The target is a DUF2218 domain-containing protein from Nonomuraea.

Target sequence: MLRSTAHVATDRPERYAKQLVSHLGHKAAAEHTGSGCATITFRSGACSLRSSQGVLVLVVEAADLDALGGVQDVVTRHLLRFAAHEELHVDWTGSRR

Starting nanobody, numbered sequentially along its chain: EVQLVESGGGLVQAGGSLRLSCAASGFTISDSAATWYRQAPGKEREWVAAITSVGSTNYADSVKGRFTISRDNSKNTVYLQMNSLKPEDTAVYYCNVLVVLPDGSVRDYWGQGTQVTVSS

Predicted starting complex, target first:
Amino acid sequence: MLRSTAHVATDRPERYAKQLVSHLGHKAAAEHTGSGCATITFRSGACSLRSSQGVLVLVVEAADLDALGGVQDVVTRHLLRFAAHEELHVDWTGSRR
Amino acid sequence: EVQLVESGGGLVQAGGSLRLSCAASGFTISDSAATWYRQAPGKEREWVAAITSVGSTNYADSVKGRFTISRDNSKNTVYLQMNSLKPEDTAVYYCNVLVVLPDGSVRDYWGQGTQVTVSS
């Protein structure tokens, strides 16, 4: 199981988290797991979201690098689309062995 | 065991400066986002600043231009430089770190806080 994390600095972490859940929930199971927490489950992997003031934490997991990259790409493209009027930086780091 | 220890608080006159430190042990802070919060007596906890693992920063409007969050990964420490302090900055300042656990969940850890008192 490979893992990658992104921290997104933003004034609107809850808004973007809700938008991700809402828009991606039609293609994948999505579930709120607590205050500021949600998980979106894809066929090929999963993305967990944690909103905190000033930052949105994204954790993606998948079985291989291709699947991991696919989840990263879907989440990144949607986030950047939601935030077209501001500059968000989504920098994915690390995978675990 | 994960620990966060804040230090650097104290009494300072308005217009002065303080530097707060948040030293982490039991994990490597470089992989985590860190935040500072503050809470004045009788008020809700207020977000102050955040720094991502790659160094991107974000600030509350009330502190922009006066406060700077930073990190020194070689010392496993996050800082808050507070300049041009005002009496309304008086609060207990808390360090918060968002850690990705082995099971993939995100857990926040808090320090015990450090008091900052700004007198006129």

None of these binders has been made or tested, so every structure and binding effect here is a prediction.

Q: By your best estimate, does swapping the binder's Pro102 to Phe and Asp103 to Asn, both in CDR3, strengthen, weaken or preserve binding?

A: Preserves it, by this estimate, so the starting design remains the reference. Position 102 hydrogen-bonds to target Arg3 through its backbone, which Phe does as well as Pro. Asn103, like Asp, only grazes target Arg3 and Glu61.

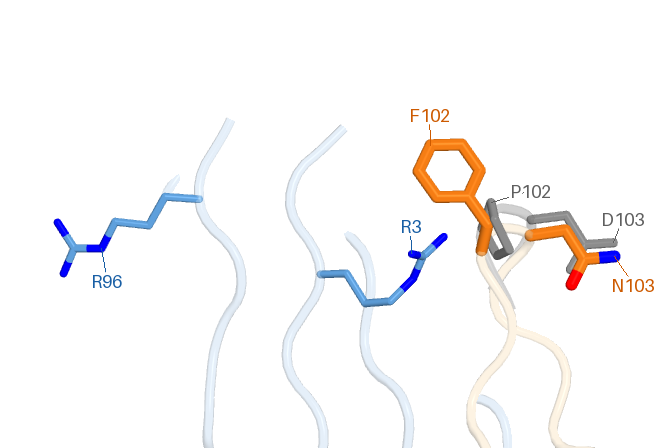
Pro102 to Phe and Asp103 to Asn beside target Arg3 and Arg96, with old side chains gray, new ones orange and target residues blue. The close-ups each come from a single predicted structure, whose polar contacts are dashed; only those that persist from model to model count as bonds in the text.

Q: Is the variant with Ser53 to Asp, in CDR2, predicted to be the better binder?

A: Yes, predicted better, and it becomes the reference. Asp keeps the serine's hydrogen bond to target His7 and also rests against that residue, while binder Asn58 settles against target Thr10. A carboxylate is a good partner for a histidine NH, which may explain the gain.

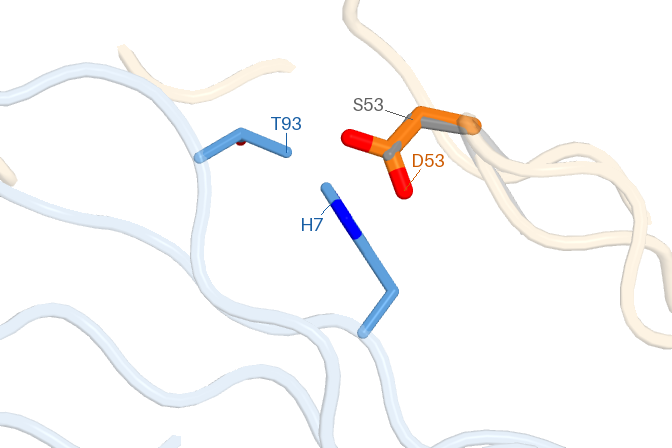
Ser53 to Asp, with target His7 and Thr93.

Q: Does Asp53 to Tyr weaken the modelled interaction?

A: Yes, it is predicted to weaken, so Asp stays. Tyr lies against target His7 and Thr93 and hydrogen-bonds to the backbone of target Asp91 and Thr93. However, it now bonds to His7 through its own backbone, and binder Leu98 leaves target Ser52. The added contacts apparently cannot replace the carboxylate's fit.

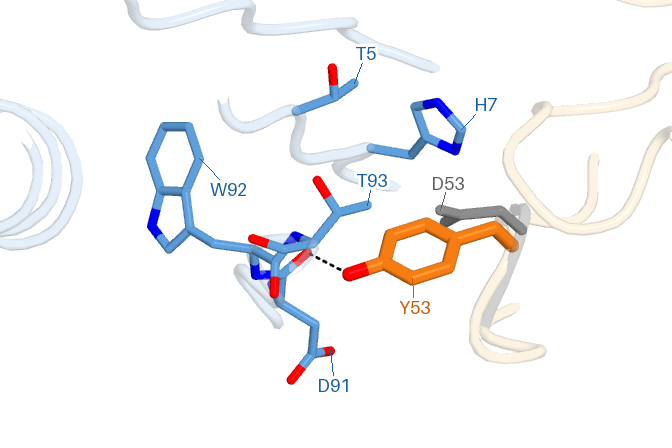
Asp53 to Tyr, with target His7, Asp91 and Thr93.

Q: Tell me whether Gly104 to Tyr, in CDR3, is expected to gain or lose affinity.

A: It loses a great deal of predicted affinity and is dropped. Gly104 only skims target Arg3, Val59 and Glu61, yet with Tyr no reliable binding arrangement emerges. The loop may need glycine's flexibility, or may lack room for a ring.

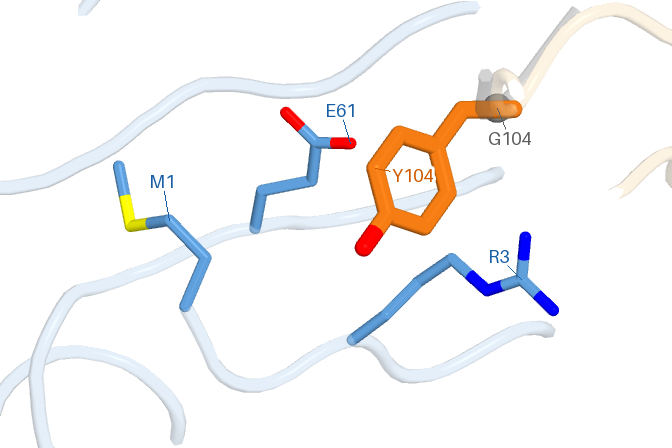
Gly104 to Tyr, with target Met1, Arg3 and Glu61.

Q: What do Thr52 to Leu and Ser56 to Thr, both in CDR2, do to the computed strength of the complex?

A: They weaken it sharply in the prediction, leaving its geometry uncertain, and neither is kept. Thr52 sat against target His7 and Ala9, while Ser56 brushed target Ala9 and His89. Leucine may crowd a snug spot, but the trial cannot separate the swaps.

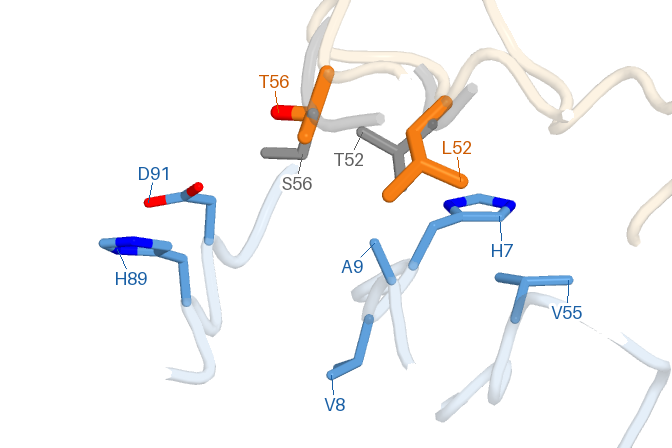
Thr52 to Leu and Ser56 to Thr, with target His7, Ala9 and His89.

Q: What is your best estimate for binding with Thr57 to Met in CDR2 and Leu101 to Asp in CDR3?

A: It weakens, by this estimate, and the reference stands. Before and after, position 57 has only slight contact with target Ala9, and position 101 with target Arg3. The contacts do not explain the loss.

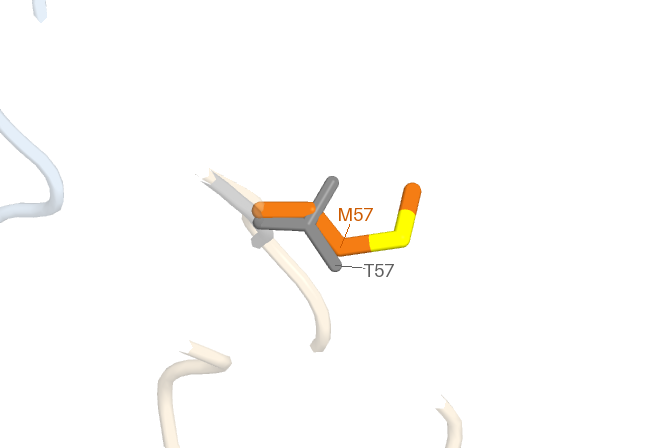
Thr57 to Met, with no target residue close enough to be drawn.

Q: Is the variant with Asp53 to Thr and Asp103 to Lys predicted to bind better?

A: No, predicted far worse, with no dependable placement on the target, so it is discarded. Thr removes the carboxylate that bonded to target His7, and Lys brings a positive charge near target Arg3, though target Glu61 is also close. Either swap could be responsible.

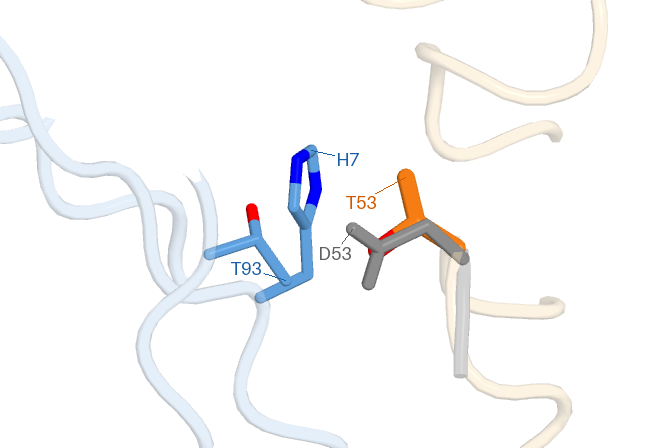
Asp53 to Thr, with target His7 and Thr93.

Q: Do Asp53 to Asn and Ser56 to Glu weaken the modelled interaction?

A: Yes, they are predicted to weaken it, and both are set aside. Asn still leans on target His7 but loses the hydrogen bond. Glu56 reaches target His89 and bonds to it, yet sits near the similarly negative target Asp91. The lost bond and the repulsion are both plausible costs.

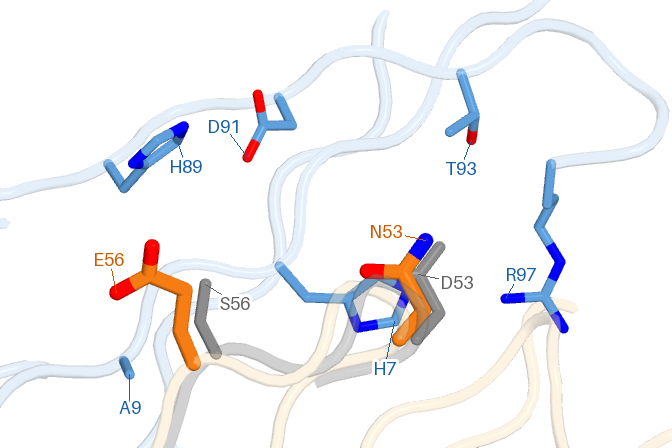
Asp53 to Asn and Ser56 to Glu, with target His7, His89 and Asp91.

Q: Tell me whether Asn58 to Gly, in CDR2, gains or loses predicted affinity.

A: It is predicted to lose heavily, so Asn stays. Asn lay against target Thr10 and hydrogen-bonded to its backbone, whereas the Gly variant finds no convincing position on the target. A side chain reaching this target loop seems to be an important anchor.

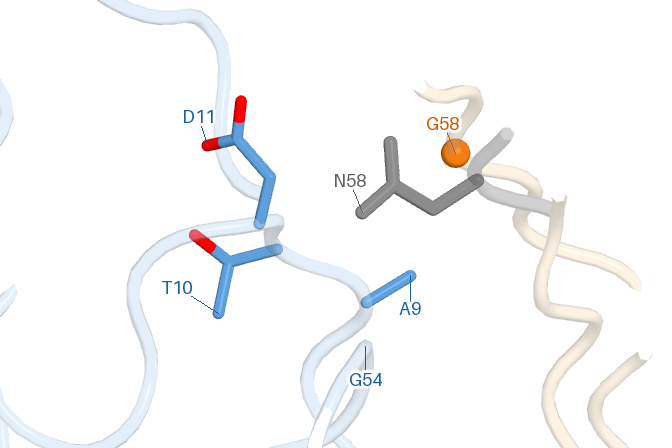
Asn58 to Gly, with target Ala9, Thr10 and Asp11.

Q: What do Ser56 to Tyr in CDR2 and Leu98 to Ile in CDR3 do to the strength of the complex?

A: They strengthen it greatly in the prediction, and both enter the reference. Where Ser hardly reached target His89, Tyr lies against it and forms a hydrogen bond. Ile98 gives up leucine's close contact with target Ser52, and binder Val106 loses its backbone bond to target Arg50. Tyr is thus the likelier source of the gain, though it is not tried alone.

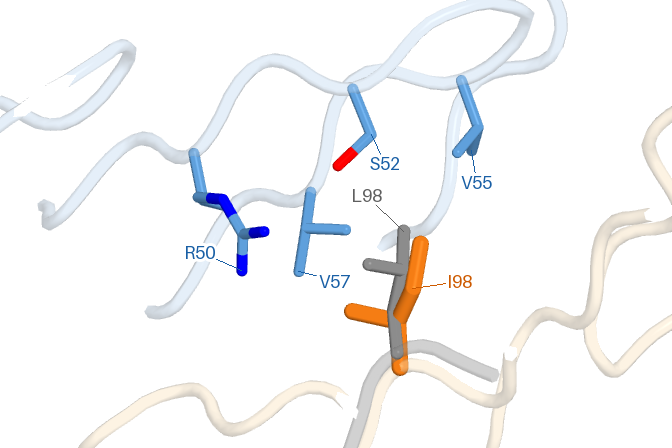
Leu98 to Ile, with target Arg50, Ser52, Val55 and Val57.

Q: Would you estimate that Ser32 to Ala and Ala33 to Ile, in CDR1, strengthen, weaken or preserve binding?

A: They weaken it severely, by this estimate, and are dropped. Ser32 was marginal to target His7, while Ala33 sat directly against it. The variant has no trustworthy bound structure. Isoleucine may be too bulky here, although the Ser32 swap could contribute.

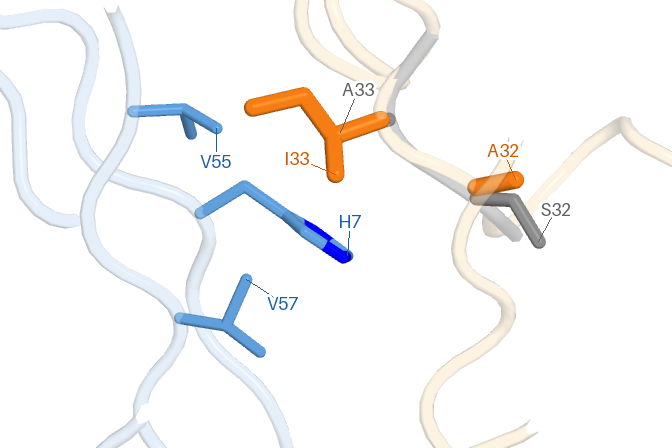
Ser32 to Ala and Ala33 to Ile laid onto the earlier design's pose, with target His7, Val55 and Val57.

Q: Is the variant with Asn58 to Arg and Tyr59 to His, in CDR2, predicted to be the better binder?

A: Yes, predicted better, and it is the new reference. Asn hydrogen-bonded to target Asp11 and the Thr10 backbone. The longer, positive Arg forms salt bridges with target Asp11 and Glu86, bonds to the backbone of target Ala9 and Glu87, and lies along Ala9 and Thr10. Tyr59 only grazed target Asp11 and His59 makes no lasting contact, so Arg probably drives this joint gain.

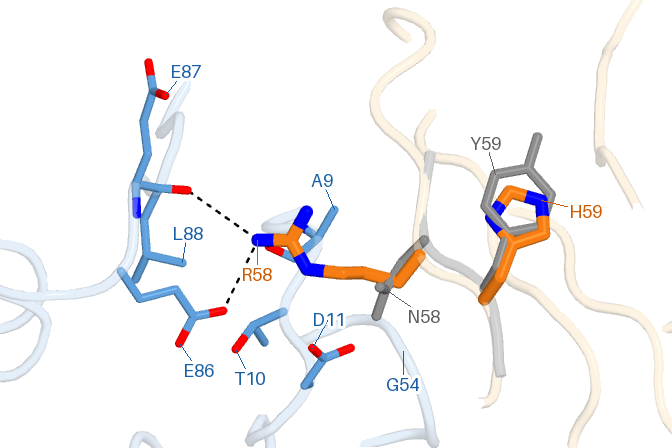
Asn58 to Arg and Tyr59 to His, with target Ala9, Thr10, Asp11, Glu86 and Glu87.

Q: Do Tyr56 to Phe in CDR2 and Asp108 to Glu in CDR3 weaken the modelled interaction?

A: Yes, the predicted weakening is large, and the reference holds. Phe keeps the ring against target His89 but has no hydroxyl to bond with it. Glu108 retains the salt bridge to target Arg50 and adds a hydrogen bond to target Ser52, while binder Ile98 and Val106 also gain contacts. That points toward the missing hydroxyl, without clearing Glu.

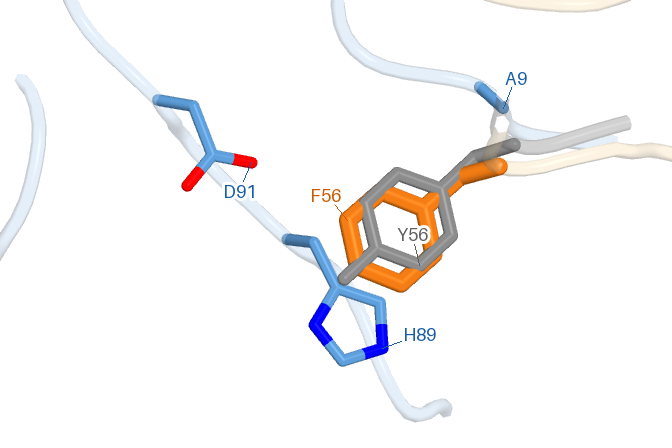
Tyr56 to Phe, with target Ala9, His89 and Asp91.

Q: Tell me whether Ile98 to Phe with Pro102 to Ala, in CDR3, gains or loses affinity.

A: It loses predicted affinity and is not kept. Phe presses on target Ser52 and Val55, which Ile only brushed, and Ala102 keeps the backbone bond to target Arg3. Binder Val106 regains its bond to target Arg50, but binder Ala33 leaves Val55 and binder Asp103 loses its backbone bond to Arg3. The ring may displace its neighbors, or Ala may loosen the loop.

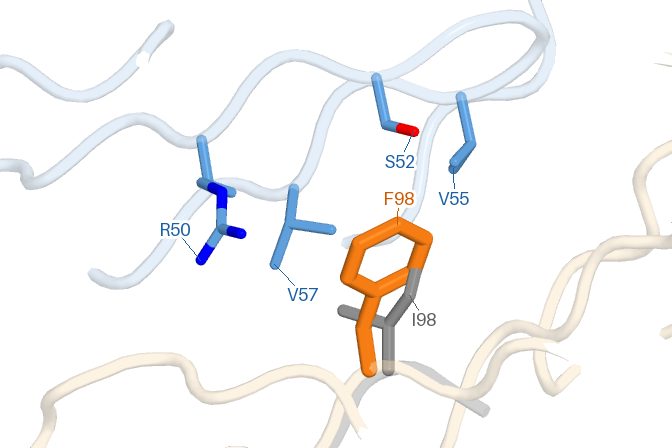
Ile98 to Phe, with target Ser52, Val55 and Val57.

Q: What do Asp53 to Ser and Tyr56 to Ser do to the strength of the complex?

A: They weaken it greatly in the prediction, so Asp and Tyr stay. With the original serines restored, the hydrogen bonds and close contacts from these positions to target His7 and His89 disappear. Serine seems too short to hold either histidine well.

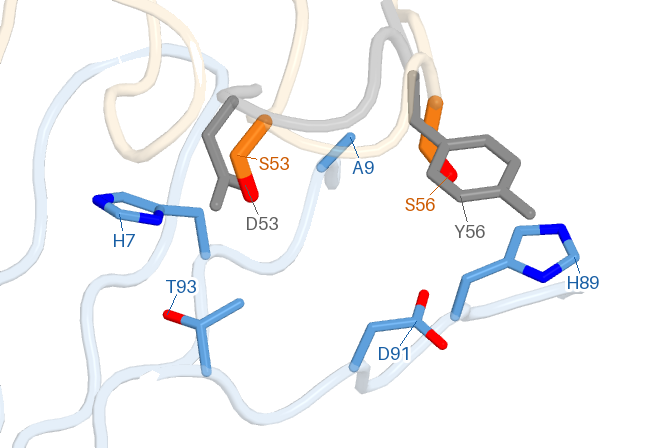
Asp53 to Ser and Tyr56 to Ser, with target His7, Ala9 and His89.

Q: What is your best estimate for binding with Asp31 to Asn in CDR1 and Asp108 to Asn in CDR3?

A: It weakens, by this estimate, and the reference is unchanged. Position 31 only skims target His7 either way. Neutral Asn108 forfeits the salt bridge to target Arg50, the likelier cost, even though binder Val106 recovers its backbone bond to that arginine.

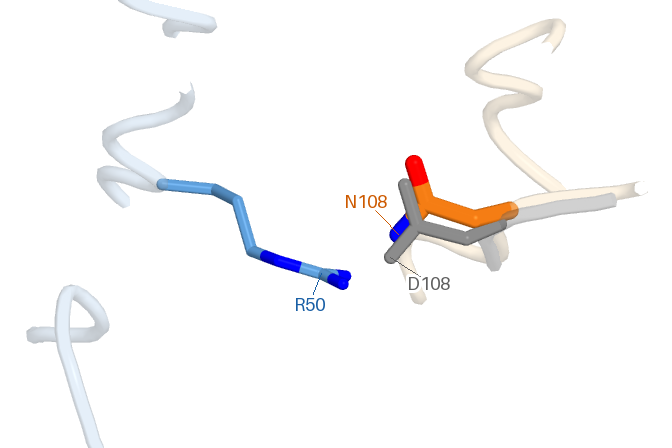
Asp108 to Asn, with target Arg50.

Q: Is the Asp103 to Ser variant predicted to be the better binder?

A: No, predicted comparable, so Asp is retained. Both residues hydrogen-bond to target Arg3 through their backbone, which suggests the negative charge adds little here.

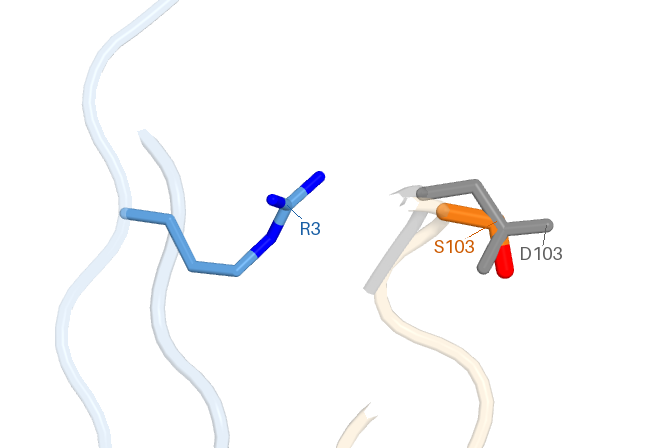
Asp103 to Ser, with target Arg3.

The best design overall carries Ser53 to Asp, Ser56 to Tyr, Asn58 to Arg, Tyr59 to His and Leu98 to Ile. It is predicted to bind far better than the start, with a confidently modelled interface.

Final sequence: EVQLVESGGGLVQAGGSLRLSCAASGFTISDSAATWYRQAPGKEREWVAAITDVGYTRHADSVKGRFTISRDNSKNTVYLQMNSLKPEDTAVYYCNVIVVLPDGSVRDYWGQGTQVTVSS

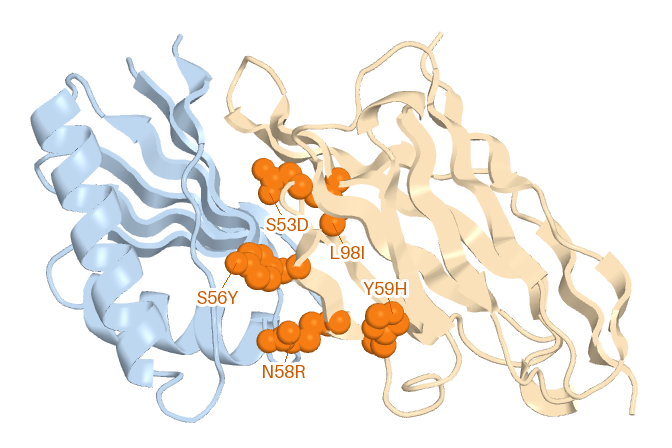
The whole final complex, with the target pale blue, the binder pale orange and side chains that differ from the start as orange spheres.

Q: What does this target want from a binder?

A: The predictions favor a CDR2 with Asp53 bonding to target His7, Tyr56 offering both ring and hydroxyl to target His89, and a long, positive Arg58 reaching target Asp11 and Glu86. In CDR3 they favor Asp108 paired with target Arg50. Positions 102 and 103 hold target Arg3 through their backbone and tolerate some variation. Binder Trp47, Ala50 and Val100, never varied, supply close contact with target Gln53, Gly54 and Val59.

The predictions disfavor Tyr at binder positions 53 or 104 and Gly at 58. Less certainly, because these swaps came in pairs, they argue against larger side chains at 33, 52 and 98, a negative charge at 56 beside target Asp91, and losing the charge at 108.